# A minibinder on the surface of initiation factor IF-3

The binder covers a mixed surface of helices and loops on translation initiation factor IF-3 from Nautilia profundicola, where exposed tyrosines sit among acidic side chains and a run of lysines.

Target sequence: MSKKEEKVLINEEIVDLTDRVRLVDGEGEPKIVDSSKALEIAYNKGLDLVLVAPNANPPVAKVMDYGKYKYEQEKKKKEAKKKQVKIEVKEIKFTSKIQENDINYKVKHIKEFLEKGKHVKLRVFLRGRELATPEKGFEVINKVWDMISDVAEKQNEPKLEGNYINLLVTPIKKKIKK

Starting binder, 77 residues: SIQARIAETEAQIEAVFGEQKQLRLGFGRVMRELAAAGGDDPEYKREMAALYAQYKELLRRLEALLVRLEELEDEAQ

Here is the predicted structure of the unmutated complex.
Amino acid sequence: MSKKEEKVLINEEIVDLTDRVRLVDGEGEPKIVDSSKALEIAYNKGLDLVLVAPNANPPVAKVMDYGKYKYEQEKKKKEAKKKQVKIEVKEIKFTSKIQENDINYKVKHIKEFLEKGKHVKLRVFLRGRELATPEKGFEVINKVWDMISDVAEKQNEPKLEGNYINLLVTPIKKKIKK
Amino acid sequence: SIQARIAETEAQIEAVFGEQKQLRLGFGRVMRELAAAGGDDPEYKREMAALYAQYKELLRRLEALLVRLEELEDEAQ
Repeated sequence: MSKKEEKVLINEEIVDLTDRVRLVDGEGEPKIVDSSKALEIAYNKGLDLVLVAPNANPPVAKVMDYGKYKYEQEKKKKEAKKKQVKIEVKEIKFTSKIQENDINYKVKHIKEFLEKGKHVKLRVFLRGRELATPEKGFEVINKVWDMISDVAEKQNEPKLEGNYINLLVTPIKKKIKK
Repeated sequence: SIQARIAETEAQIEAVFGEQKQLRLGFGRVMRELAAAGGDDPEYKREMAALYAQYKELLRRLEALLVRLEELEDEAQ
């Protein structure tokens, strides 16, 4: 479903929508007034009239600097978004027969991902007969762990799950980019 | 640079806030003069409409600058 954006009505737009509003101007109890009078009050204070509760009866309008309000709301959204940082998880696959040169190549990439703050899921694939003797797969994943342990933390012990031995590793320290 | 463009955009936003403040002071003056004249002076009503047109343009400009700032900040990530 497409994103729905509600438009905030201000100033003349409120007068066009409704004849009356409950006015909140920060100076005592709200009063029900004509919309045109509410607009006059806001302008006399050098401020905007902003419809904050359009579905109320009568609608509720507030006196404020709308431009600064929008700017501060956008800043708050960005701060909240930063707190919800999504962590990328990269998957690196091995076989139990992987050769040393290929291990070294993959370890280089693992370290690059960890340096960028990404998590890495290490997977060793075991084919049919290899499942009966999984020791070679564990040797591979333990060797890879030994090679990256200076820059990584384990999130689990290596475990055979279906046809894969899985290990999730994460960076052991974070650097904040400027 | 992208950081220099962000700073320039933020400065333009602050400039719009300043321009809005000046227009709102004008609104307040005209509204007080209209009230003192009994509320129906056509000259003050015309002046009010002219100020409002300028204020609407500043609001459009502010919206464009906020969009631009968001785009620049996304590019900087």

Binder helix 1 reaches from target Y71, past the loop residues G46, L47 and D65, to target Y43. Helix 2 runs back from target E12 and D48 to target K70 and K78. All structures and changes in binding here are computed, not measured.

## Charged residues around the interface

Predicted outcome of M31→R/E63→D: a more stable complex. On helix 1, M31 lies against target E40 and Y43, whereas R31 keeps Y43, touches L39, hydrogen-bonds to S36 and forms a salt bridge with E12, all on the target. On helix 2, the shorter D63 preserves the bridge to target K70, while binder Y52 loses target E12. The new polar contacts may help, but neither mutation is isolated. Both carry forward.

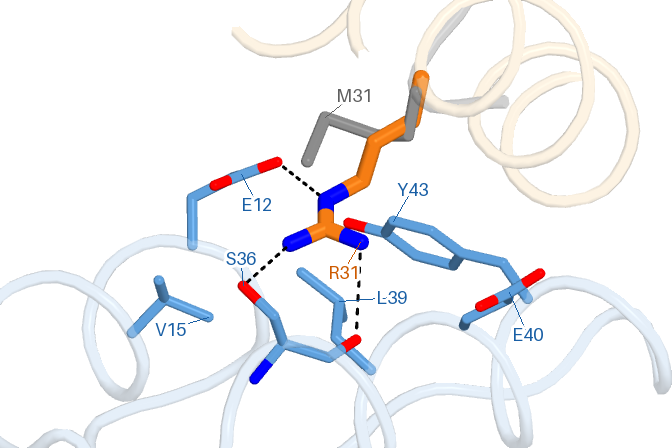
M31→R, with the old side chain in gray, the new in orange, and target residues including E12, S36 and Y43 in blue. These views use one predicted model apiece and draw its polar contacts as dashes; only those that persist from model to model count as bonds in the text.

E70→R is evaluated for binding, and the computed call is neutral. E70 on helix 2 only grazes target K78. Arginine pairs with target E5 and E74 as the pose shifts, but also approaches target K77, where repulsion may offset the gain. The running best keeps E70.

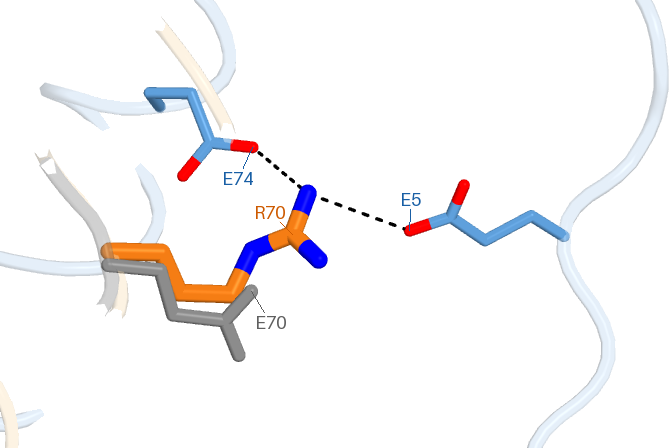
E70→R beside target E5 and E74.

Q20→T is predicted to leave the binder holding the target more tightly. Q20 on helix 1 brushes target D65 and G67, and threonine makes no lasting contact. Elsewhere, binder L62 gains target K70 and binder E70 bridges to target K81. The smaller side chain may let the helices settle better, an indirect effect. T20 is kept.

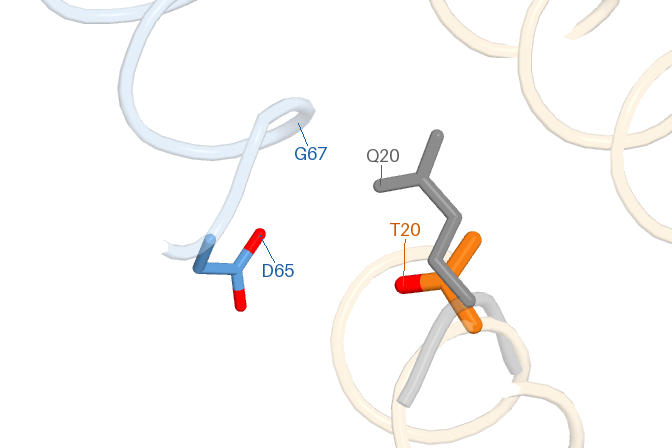
Q20→T near target D65 and G67.

## Helix 1 and the target tyrosines

Modelled outcome of R24→F/F27→V/E70→D: a greatly destabilized complex. In the running best, R24 bridges to target D48 and D65 and hydrogen-bonds to the target G46 backbone, F27 rests on target Y43, and E70 pairs with target K81. The mutant has no reliable placement, so its contacts are unknown. Losing polar bonds at 24 together with bulk at 27 is a plausible cause, though D70 may contribute. None is kept.

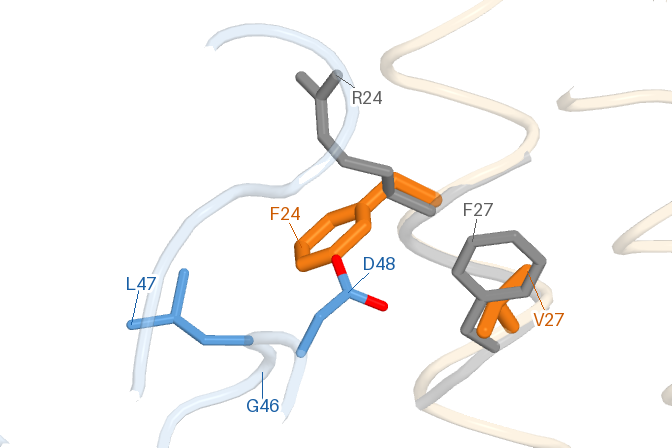
R24→F/F27→V with target G46, L47 and D48.

For R31→M/K56→R, the predicted call is slightly favorable. Methionine gives up the bridge to target E12 and again lies against target E40 and Y43. On helix 2, K56 pairs with target E13 but sits near target K7, while R56 only skims E13. Nonpolar packing and less repulsion may outweigh the lost bridges. Both mutations enter the running best.

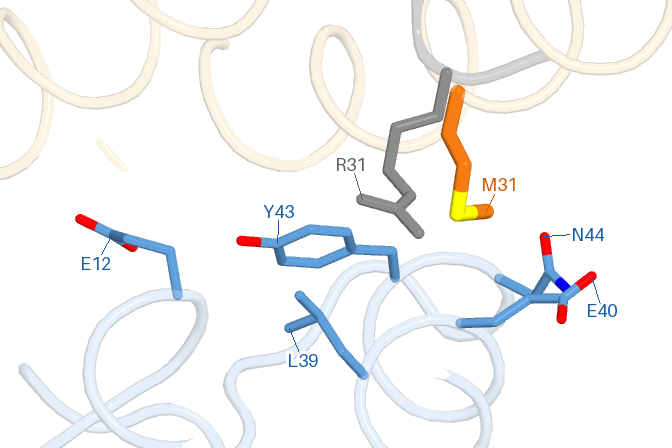
R31→M among target E12, E40 and Y43.

F17→K/F27→W/Y52→N is expected to leave the binder far less tightly bound. Beforehand, F17 covers target G67, K68 and Y71, F27 meets target Y43, and Y52 touches target E12. Afterward, no dependable bound arrangement emerges. A positive charge in place of a ring beside target K68 could be costly, as could the bulk of tryptophan, but the causes cannot be separated. The mutant is dropped.

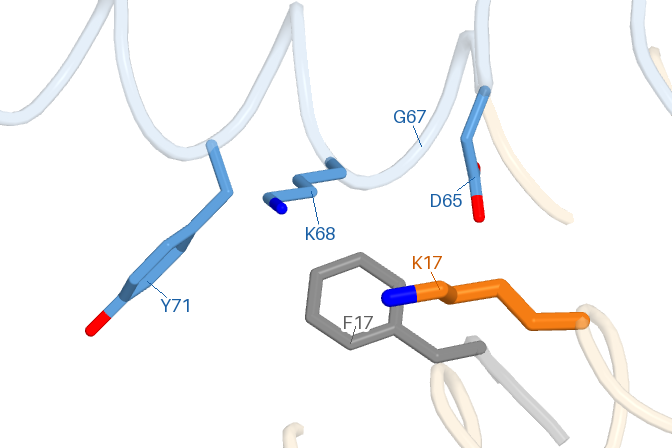
F17→K with target D65, G67, K68 and Y71.

Computed outcome of F27→I/V67→W: about the same stability. Isoleucine still meets target Y43, suggesting that this contact needs no aromatic ring. W67 on helix 2 reaches target K3 where valine had no steady partner, but binder L59 and L66 lose target Y66 and K70, respectively. The running best stands.

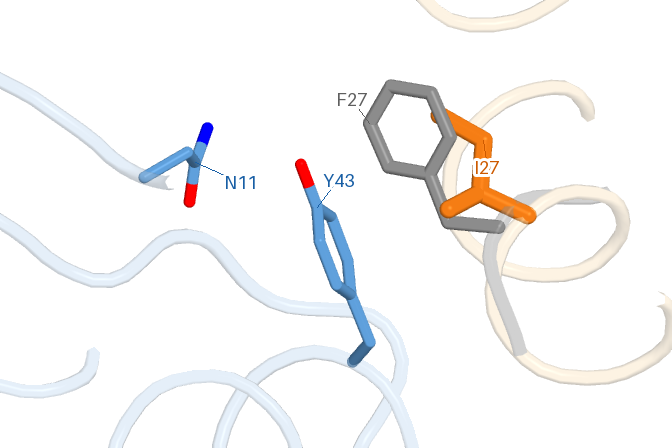
F27→I beside target N11 and Y43.

## Around target D48 and E12

F27→R/Y55→H/D63→Q is evaluated, and the modelled call is slightly favorable. R27 retains the packing against target Y43 and adds a hydrogen bond to the target L47 backbone and a salt bridge with target D48. Arginine's long stem and charged tip seem suited to a ring beside an acid. Meanwhile, H55 on helix 2 loses tyrosine's hydrogen bond to target D48, binder R24 loses its bridge to that residue, and Q63 holds target K70 by a hydrogen bond instead of a salt bridge. All three mutations carry forward.

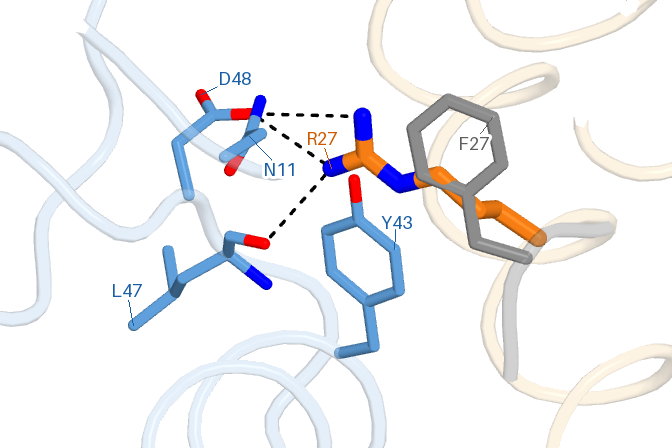
F27→R with target Y43, L47 and D48.

M48→Y/E73→N leaves predicted binding about as tight. Position 48 on helix 2 trades packing against target Y43 for a hydrogen bond to target E12, and N73 touches target K78 without glutamate's salt bridge. The pose shifts, with binder E10 gaining target Y71 and binder R27 losing its polar bonds. These changes may cancel, and neither mutation is kept.

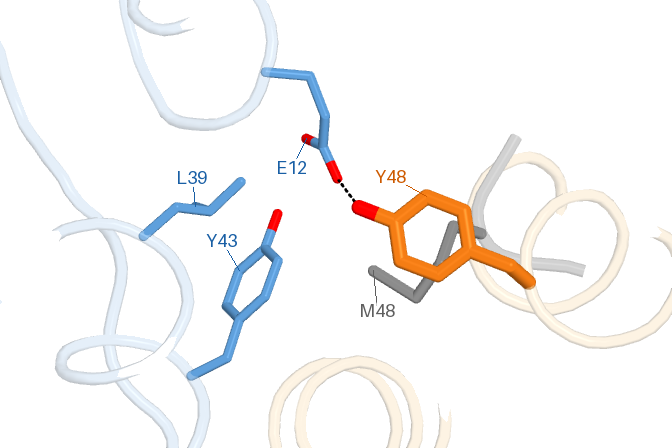
M48→Y near target E12, L39 and Y43.

Predicted outcome of H55→Y: essentially unchanged stability. Histidine has only glancing contact with target I10, N11 and D48. Tyrosine restores the packing and hydrogen bond to target D48, but binder Y52 and R56 let go of target E13, perhaps offsetting the benefit. H55 stays.

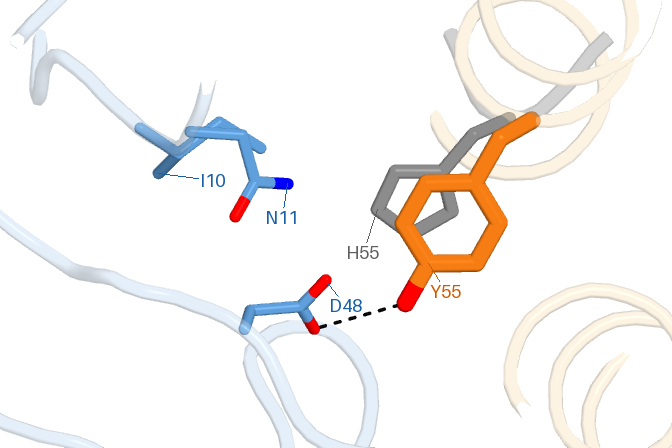
H55→Y beside target I10, N11 and D48.

## The central loops and their flanking helices

For R24→Y/Y52→N/E73→W, the computed call is favorable. R24 binds the backbone of target G46 and bridges to target D65, whereas Y24 lies across target G46 and L47 and hydrogen-bonds to target D48 and D65. N52 keeps target E12 but loses E13. Near the end of helix 2, W73 replaces a salt bridge to target K78 with packing across target E74, K75 and K78. The broad ring may gain by covering the nonpolar stems of these charged residues. All three mutations join the running best.

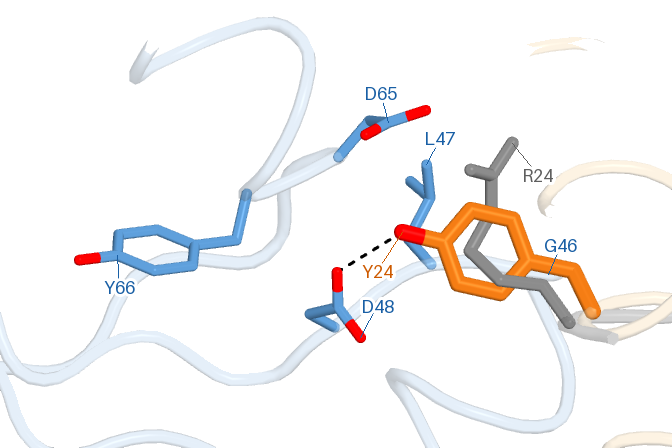
R24→Y with target G46, L47, D48 and D65.

M31→R/N52→Y is expected to leave the binder less tightly bound. R31 keeps target Y43 and exchanges contact with target E40 for a hydrogen bond to target N44, without its earlier E12 bridge. Position 52 moves from target E12 to E13. Binder Y24 loses target L47 and its hydrogen bond to target D65, and binder F17 loses target G67, so a loosened center may explain the result. Neither mutation is kept.

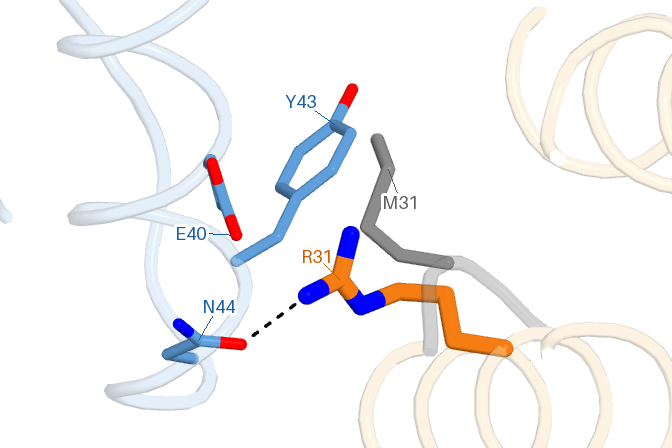
M31→R beside target E40, Y43 and N44.

Modelled outcome of Y24→R/N52→Y: a complex about as stable. R24 holds target D48 and D65 through salt bridges in place of tyrosine's hydrogen bonds, and Y52 adds target E13 to its E12 contact. This mutant reverses both companions of E73→W at no evident cost, which points to W73 as the main source of that earlier gain. The running best is unchanged.

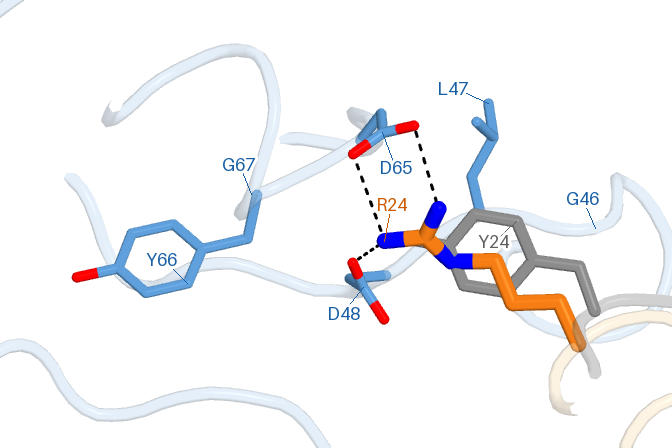
Y24→R with target G46, D48 and D65.

Y24→F/R27→L/L66→F is assessed, and the predicted call is neutral. F24 stays against target G46, L47 and D48, and L27 against target Y43, but both positions lose their polar bonds. On helix 2, F66 adds target E74 to leucine's contacts with target K70 and Y71. Extra packing may compensate, and phenylalanine at 24 is evidently tolerated in this setting. The mutations are not carried forward.

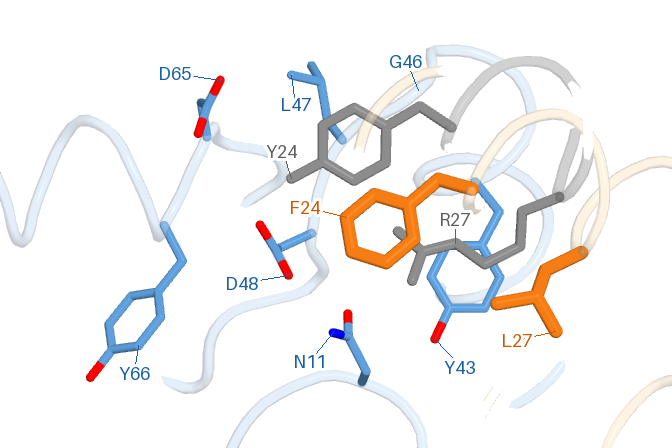
Y24→F/R27→L among target Y43, G46, L47, D48 and D65.

F17→L/Y24→R/N52→Y is predicted to leave the binder about as tightly bound. L17 keeps target G67 but loses target K68 and Y71. R24 trades tyrosine's hydrogen bonds for one to the target G46 backbone and a bridge to target D65, while Y52 and R56 regain target E13. A smaller nonpolar residue at 17 seems acceptable here. The running best stays.

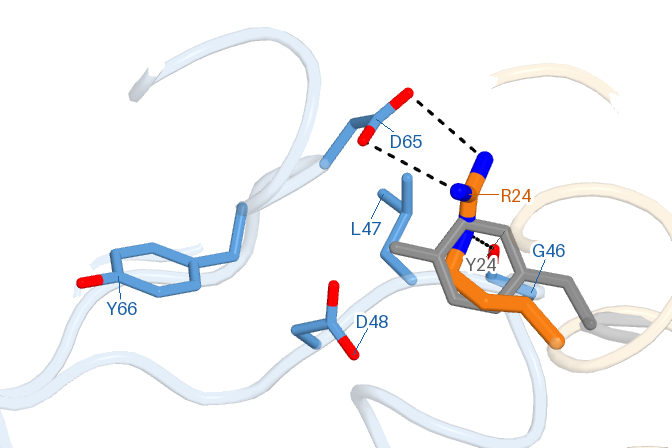
Y24→R near target G46, L47 and D65.

## The whole interface

The best design overall is the mutant formed by R24→Y/Y52→N/E73→W. Relative to the start it carries Q20→T/R24→Y/F27→R/Y52→N/Y55→H/K56→R/E63→Q/E73→W, and it is predicted to bind far better, with a confidently modelled interface.

Final sequence: SIQARIAETEAQIEAVFGETKQLYLGRGRVMRELAAAGGDDPEYKREMAALNAQHRELLRRLQALLVRLEELWDEAQ

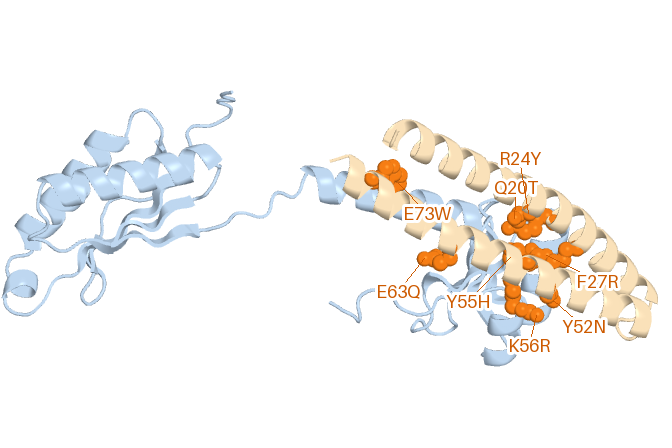
The final complex, with the target in pale blue, the binder in pale orange and side chains that differ from the start as orange spheres.

Along the target's lysine-rich helix, the predictions favor nonpolar cover: binder I13, F17 and L66 around target Y71, and a broad aromatic at 73 across target E74, K75 and K78. Leucine is tolerated at 17, and either an acid or glutamine at 63 can engage target K70. Threonine is favored over glutamine at 20, although it makes no steady contact.

At the center, binder position 24 accepts tyrosine or arginine to engage target D48 and D65. Target Y43 is covered by binder M31, M48 and position 27, where arginine also reaches target D48. Methionine has somewhat more support than arginine at 31, though the evidence is mixed and comes only from paired mutations.

The predictions argue most strongly against the combinations that put lysine at 17 with tryptophan at 27, or phenylalanine at 24 with valine at 27, although each includes a third mutation and no single culprit is established. They also give little reason to add polar contacts for their own sake, since neither arginine at 70 nor tyrosine at 55 improves computed binding.